# Binder edits against holo-[acyl-carrier-protein] synthase

The target is holo-[acyl-carrier-protein] synthase.

Target sequence: MEIFGIGTDIIEISRIKKSLESDGFLRRIFTDNEIEYFESRGMKRESVAATFSAKEAISKAVGTGIRGFNFNDIEVLRDEKGRPYVIAHGNFKKLCSDNNICEIKVSLSHCREYAVANAMAITRSE

Starting binder sequence: GIDYAKLLDDVFNWLETPAMIAFLKKRGIDADDVNDLVGYFFVRTSDENKIKKFASLFAAAKESGGKKLNDLIDFLEEIREEVRNQ

Predicted structure:
């Protein structure tokens, strides 16, 4: 296995507050499963900001930024232990397949004012 | 100042109309790409002058039936590049 790329993003959590006042923002930037997760956690701004930042970090890890695919093509969910994991959809899934990216690992953290995401794209081993 | 939520909703709702979806598809523009640019702008931009310019360009795009949408898209792409280079 080899590291294809690494991406990092940081965001002010307060910026998400203004965008969350828009009904359309959530539906167009996040998947239904991500929104269900946010709702189950009381729509905490930290979770939304961290997930948005994760999508940006992942897009950097694959070397393109958000180009040729959309935010909704990158799905970031949480397992039973609360650990983030990534599901690729649409054109993002095709990009991963074309580059033999078999896994994308993410780590999320926040304080009161900022959320940070780190992403690592890993190529398929033989 | 500017009601960000209403502005953002107005843009998304306009782009979602069947007429605009068909118009964008005919011109080779993916509405989801425009939605991403708009979402990115509102998350990353706090400058009141840039938001006023966004509103002006959106109004012009609407008044032209979408014909001036490329001016808005170009502005949004310029802002994305500016943010990424900081």
């Amino acid at each position: 296995m080899e590291i294809f790329g690494i991406g990092t993003d940081i965001i002010e959590i307060s910026r998400i507050k203004k965008s969350l006042e828009s009904d359309g923002f959530l539906r167009r930037i996040f998947t239904d499963n991500e929104i269900e997760y946010f709702e189950s956690r009381g729509m905490k701004r930290e979770s939304v900001a961290a997930t948005f930042s994760a999508k940006e970090a992942i897009s950097k890890a694959v070397g393109t930024g958000i180009r040729g695919f959309n935010f909704n093509d990158i799905e970031v969910l949480r397992d039973e232990k609360g650990r983030p994991y990534v599901i690729a959809h649409g054109n993002f899934k095709k990009l991963c397949s074309d580059n033999n990216i078999c896994e994308i690992k993410v780590s999320l953290s926040h304080c009161r004012e900022y959320a940070v995401a780190n992403a690592m794209a890993i190529t398929r081993s033989e | 100042g500017i009601d960000y939520a209403k502005l953002l909703d107005d843009v998304f709702n306009w782009l979602e109309t069947p007429a605009m979806i068909a118009f964008l598809k005919k011109r080779g523009i993916d509405a989801d790409d425009v939605n991403d640019l708009v979402g990115y702008f509102f998350v990353r931009t706090s400058d009141e002058n840039k938001i006023k310019k966004f509103a002006s360009l959106f109004a012009a795009a609407k008044e032209s039936g979408g014909k001036k949408l490329n001016d808005l898209i170009d502005f949004l792409e310029e802002i994305r590049e500016e943010v990424r280079n900081q």

All structures and binding outcomes described here are computed predictions, and none is an experimental measurement.

## Mutant 1

Problem: Binder D36, in helix 3, lies against target N70 and F71, hydrogen-bonding to N70 and to the F71 backbone. What does D36K do to the starting design?

Solution: It brings a predicted loss, and the start remains the running best. The mutant cannot be placed reliably on the target. Aspartate can accept a hydrogen bond from a backbone NH, a role that the longer, positive lysine presumably cannot fill.

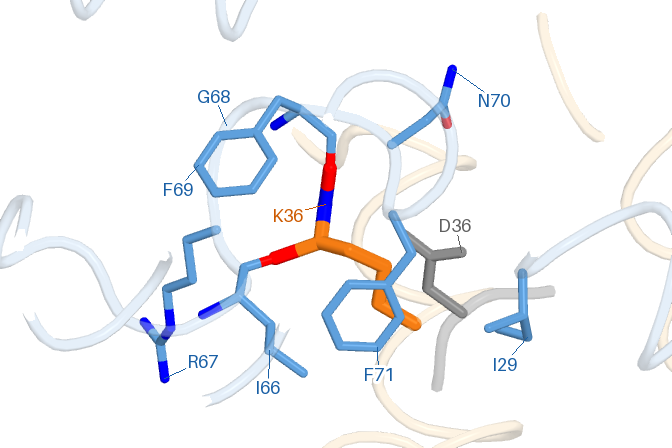
D36K beside target N70 and F71, with the old side chain in gray, the new one in orange and target residues in blue. In every panel, a dashed line is a polar contact in that particular model; the text counts only contacts that most of the models share.

## Mutant 2

Problem: Binder N13, in helix 1, has no consistent target contact, while F42, in helix 3, grazes target R15 and S19. How do N13S and F42L fare together?

Solution: The pair comes out behind in the prediction, with no dependable binding arrangement, and is dropped. Such faint original contacts do not explain the loss, and neither edit can be singled out.

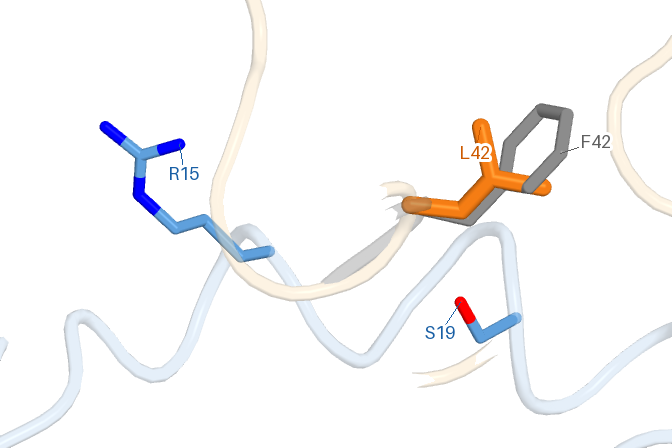
F42L near target R15 and S19.

## Mutant 3

Problem: In binder helix 3, V43 nestles among target I11, I16, F25 and F52. Its neighbor R44 forms a salt bridge with target D9 and a hydrogen bond to the target's I10 backbone. What follows from V43A with R44K?

Solution: The prediction is about level, so neither edit is kept. A43 retains only target F25 and F52, while K44 preserves the arginine's bonds and adds contacts with target I11, F52 and R15. The added contacts may offset the smaller hydrophobic side chain.

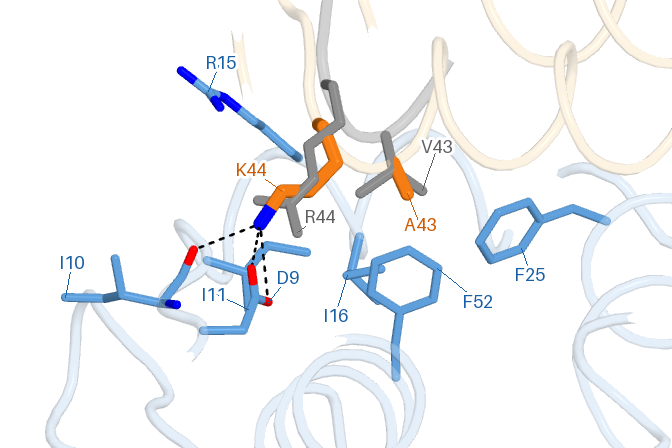
V43A and R44K among target D9, I10, I11, I16, F25 and F52.

## Mutant 4

Problem: The binder's own D9, in helix 1, hydrogen-bonds to target S22 and the backbone of D23 and G24, although it sits near the negative charge of D23. What is the effect of D9S?

Solution: The modelled interface deteriorates, and aspartate stays. No reliable placement emerges. Serine removes the like-charge pairing but is probably too short to reproduce the carboxylate's hydrogen bonds.

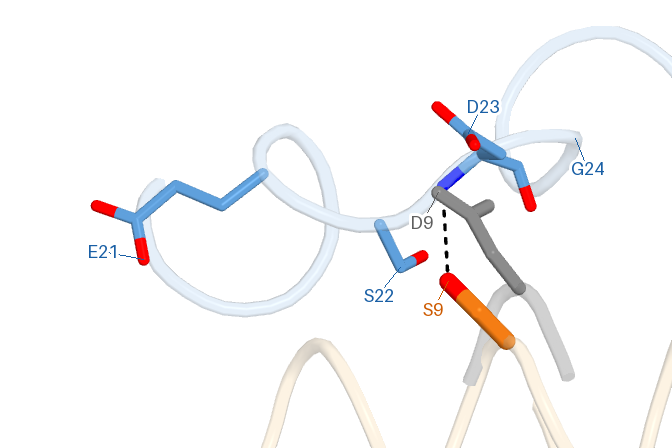
D9S beside target S22, D23 and G24.

## Mutant 5

Problem: Binder loop residue T45 brushes target R15, and A60, in binder helix 4, makes no lasting target contact. How does T45I with A60K compare with the running best?

Solution: There is little predicted change, and the pair is set aside. I45 still only brushes target R15 and K60 finds no steady partner, which fits the even result.

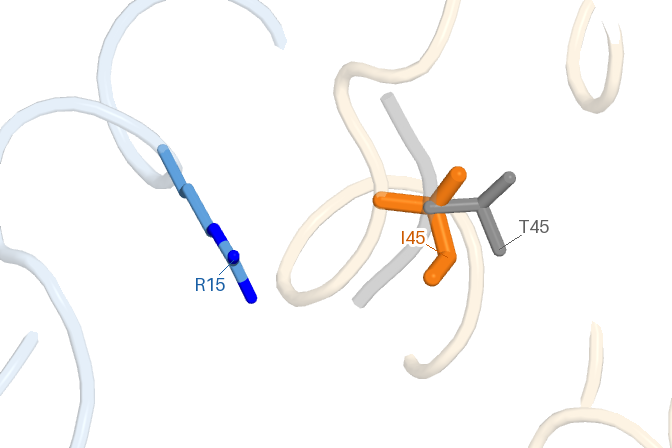
T45I next to target R15.

## Mutant 6

Problem: Binder E16, in helix 1, rests against target R28 and forms a salt bridge with it. What happens with the shorter acid of E16D?

Solution: The mutant roughly ties in the prediction, so glutamate stays. D16 loses the packing but holds the salt bridge, suggesting that side-chain length matters little while the charges can still meet.

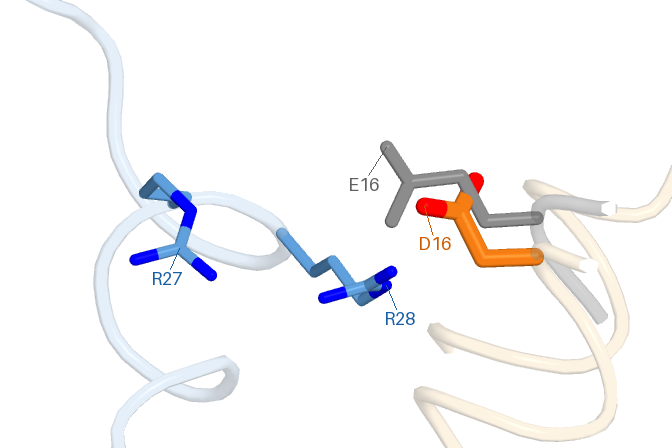
E16D near target R27 and R28.

## Mutant 7

Problem: Binder R44 reaches from helix 3 to a target strand, pairing with D9 and hydrogen-bonding to the I10 backbone there. How does R44N fare?

Solution: The result is a predicted loss, and the edit is discarded. No trustworthy complex is modelled. Asparagine is short and neutral, so losing the salt bridge is a likely cause, especially as the lysine in mutant 3 keeps it.

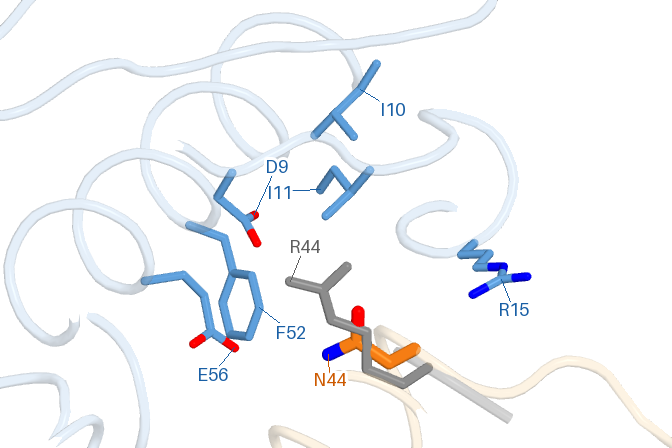
R44N facing target D9, I10 and I11.

## Mutant 8

Problem: Binder F12, in helix 1, lies across target G24, F25 and R28, while binder T45 skims target R15. What do F12Q and T45W do together?

Solution: They come out behind in the prediction and are not kept. The binder's position is left uncertain. Glutamine may cover the target less well than an aromatic ring, or tryptophan may crowd the loop, but these effects cannot be separated.

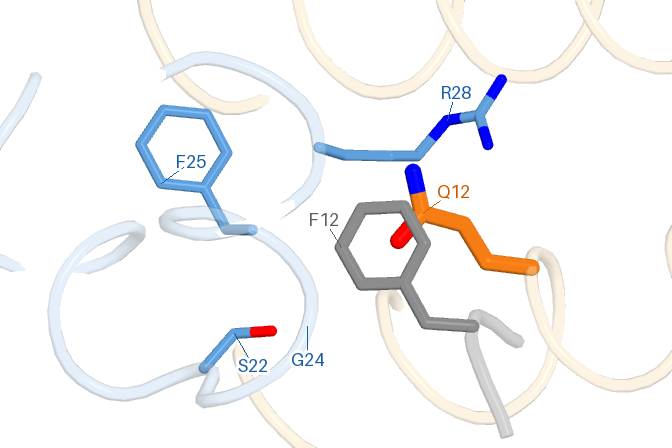
F12Q beside target G24, F25 and R28.

## Mutant 9

Problem: Binder R80, in helix 5, hydrogen-bonds to the backbone of target I66, close to the positive charge of target R67. What does R80K do?

Solution: The modelled interface holds about steady, and arginine stays. K80 keeps the backbone bond without the close like-charge pairing. Elsewhere, binder E81 loses its salt bridge to target R67, while binder Y40 and S46 gain contacts with target E56 and R15, respectively. These shifts may cancel.

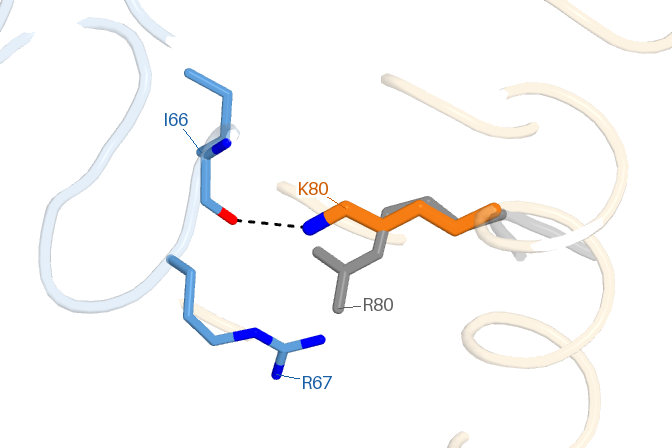
R80K near target I66 and R67.

## Mutant 10

Problem: Binder A5, in helix 1, sits against target E21. What follows when A5G removes its methyl group?

Solution: Neither a gain nor a loss is predicted, so the start remains the running best. G5 only grazes target E21 and S22, binder D3 comes near the like-charged E21, and binder Y40 meets target E56. The methyl group appears dispensable.

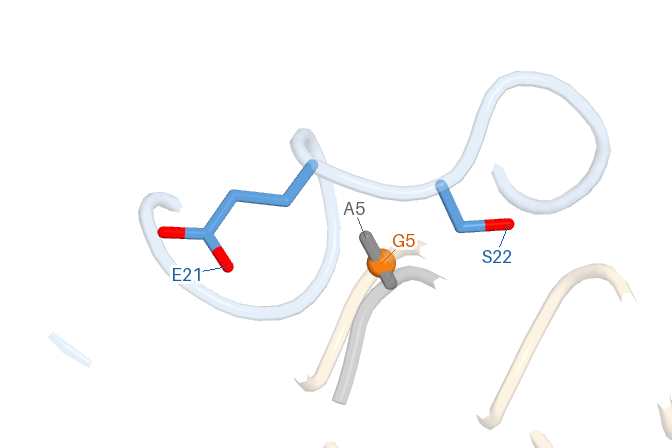
A5G beside target E21 and S22.

## Mutant 11

Problem: Binder A5 touches target E21, and binder D32, in helix 3, hydrogen-bonds through its own backbone to target N70. How does A5G combined with D32Q fare?

Solution: This is a predicted gain, and both edits enter the running best. Q32 lies against target N70 and hydrogen-bonds to the backbone of target R28, while G5 again makes only faint contact. Since A5G alone changes little, D32Q probably drives the gain: glutamine reaches farther than aspartate and can donate a hydrogen bond to a backbone carbonyl.

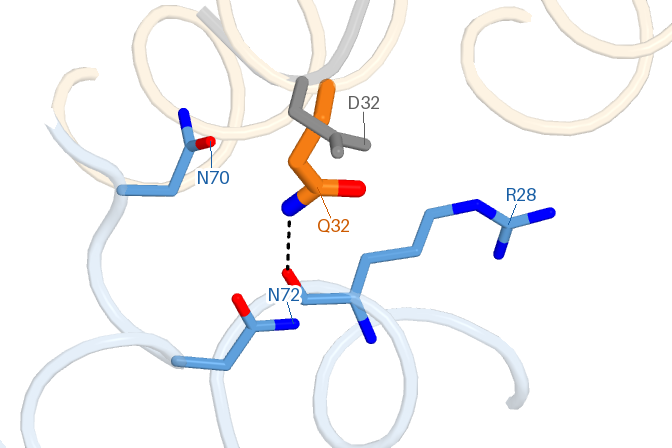
D32Q among target R28, N70 and N72.

## Mutant 12

Problem: In the running best, N13 of binder helix 1 lightly touches target R28. What is the effect of adding a negative charge with N13D?

Solution: The prediction hardly moves, and asparagine stays. D13 forms no salt bridge, and binder L8 loses contact with target S19. The acid seems too peripheral to benefit from the target's arginine.

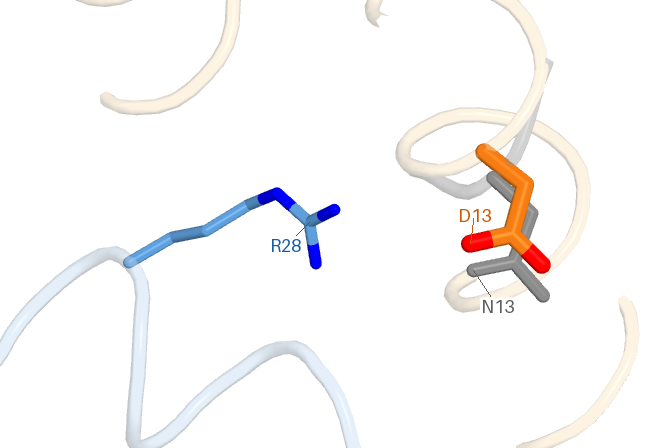
N13D near target R28.

## Mutant 13

Problem: Binder F12 covers target G24, F25 and R28, while binder Q32 bonds to the R28 backbone and touches target N70. What happens with F12R and Q32M?

Solution: The modelled interface deteriorates sharply, and both edits are dropped. No dependable arrangement is found. Arginine could repel target R28, and the methionine side chain cannot donate glutamine's hydrogen bond, so either or both may be responsible.

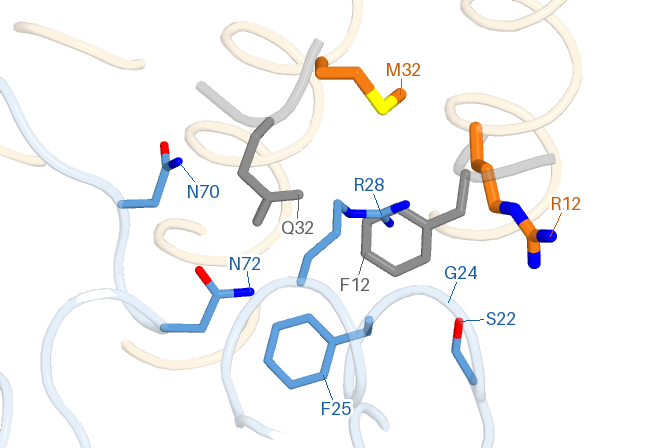
F12R and Q32M around target G24, F25, R28 and N70.

## Mutant 14

Problem: Binder D9 hydrogen-bonds to target S22, D23 and G24, and binder D36 to target N70 and F71. How does D9V with D36K compare with the running best?

Solution: It comes out far behind in the prediction and is discarded. The binder has no well-defined placement, plausibly because hydrogen-bond acceptors vanish at separate parts of the interface. D36K is unfavorable alone in mutant 1, but the share due to D9V is unknown.

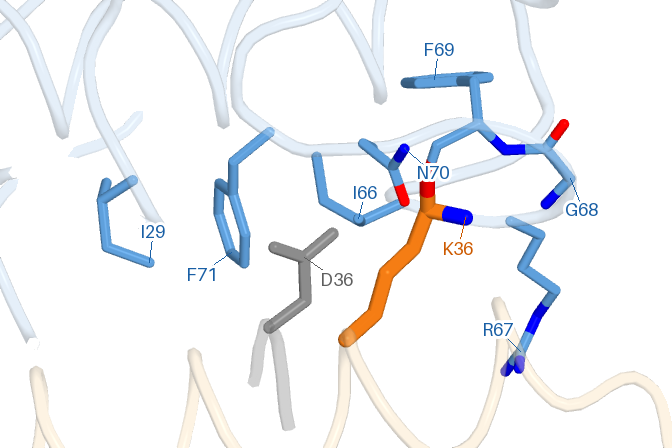
D36K near target F69, N70 and F71.

## Mutant 15

Problem: Binder T45, in the loop after helix 3, has only glancing contact with target R15. What does T45I do by itself?

Solution: The modelled interface improves, and T45I joins A5G and D32Q in the running best. Isoleucine still just grazes target R15, so the contacts do not explain the gain. The level result of mutant 5 comes from a different background and also includes A60K.

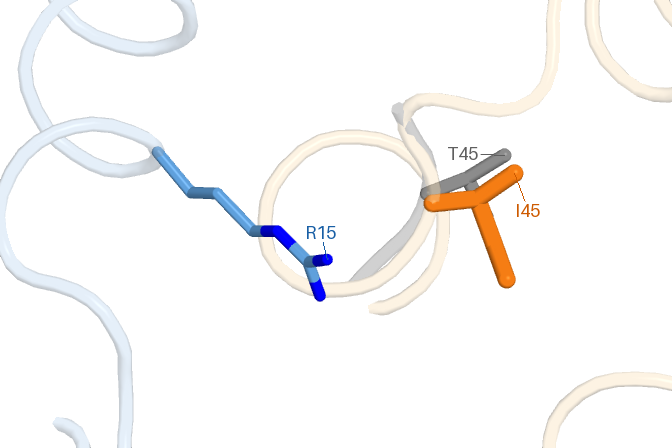
T45I beside target R15.

## Mutant 16

Problem: Binder L8, in helix 1, rests on target S22 and F25, and binder R44 bonds to target D9 and the I10 backbone. What follows from L8M with R44K?

Solution: The pair comes out ahead in the prediction, and both edits are carried forward. M8 keeps leucine's partners. K44 gives up the backbone bond but retains the salt bridge and lies against target I11 and E56. These flexible, unbranched side chains may fit the surface better, though neither edit can be credited alone.

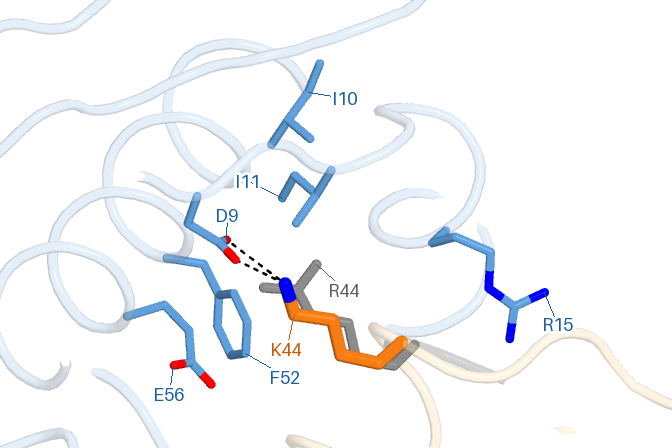
R44K among target D9, I10, I11 and E56.

## Mutant 17

Problem: Binder Y40, in helix 3, leans against target E56 and F71. How does Y40N fare?

Solution: A loss is predicted, so tyrosine stays. N40 still touches target F71 but no longer reaches E56. The small amide probably fills this space less well than the aromatic ring.

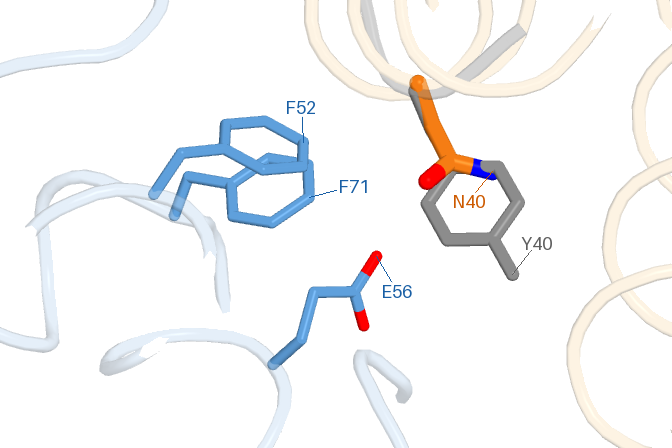
Y40N near target F52, E56 and F71.

## Mutant 18

Problem: Binder Y4, in helix 1, lies alongside target K18. What is the effect of Y4E?

Solution: The edit gives a predicted gain and enters the running best. E4 stays against target K18 and forms salt bridges with both K18 and R15, so complementary charge is the likely reason. Elsewhere, binder M8 reaches target S19, and target E56 pairs with binder R84 while losing contact with binder K44.

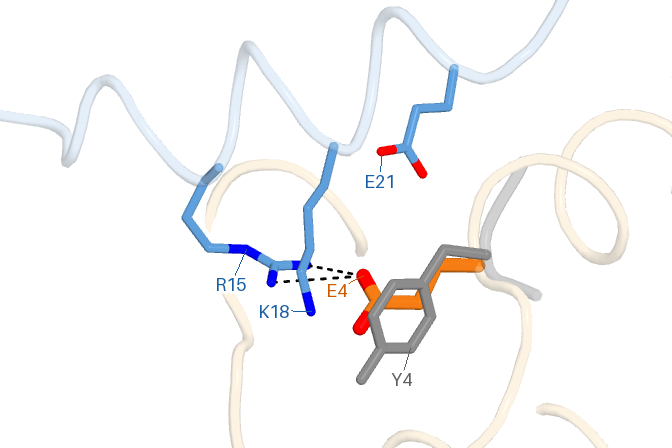
Y4E beside target R15, K18 and E21.

## The overall best and what the target favors

Mutant 18 is the overall best, far ahead of the start in the prediction and with a confidently modelled interface. It carries Y4E, A5G, L8M, D32Q, R44K and T45I.

Final binder sequence: GIDEGKLMDDVFNWLETPAMIAFLKKRGIDAQDVNDLVGYFFVKISDENKIKKFASLFAAAKESGGKKLNDLIDFLEEIREEVRNQ

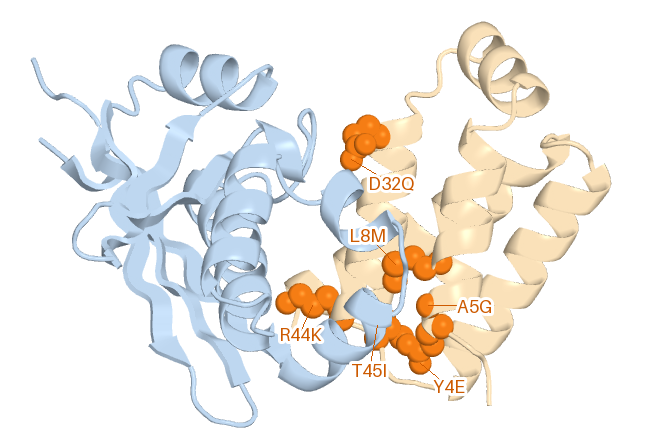
The whole final complex, with the target in pale blue, the binder in pale orange and side chains that differ from the start as orange spheres.

Binder helices 1 and 3 carry most of the modelled interface. For hydrogen bonding, the predictions favor aspartate at binder position 9, facing target S22 to G24, and at 36, facing target N70 and F71. Glutamine at 32 adds a link to the target's R28 backbone.

They also favor complementary charges within reach of each other: glutamate at binder position 4 for target R15 and K18, and a long, positive side chain at 44 for target D9. Either acid serves at 16, opposite target R28, and either arginine or lysine at 80, opposite the target's I66 backbone.

For packing, the favored design keeps aromatic rings at binder positions 12 and 40, against target F25 and F71 respectively, with hydrophobic side chains at 8 and 43 around target F25. Isoleucine at 45 is favored for reasons that remain unclear.

The predictions argue against serine at binder position 9, lysine at 36 and asparagine at 40 or 44. Replacing binder F12 with a polar or positive residue also looks risky, as does pairing N13S with F42L, although that evidence comes only from combined edits.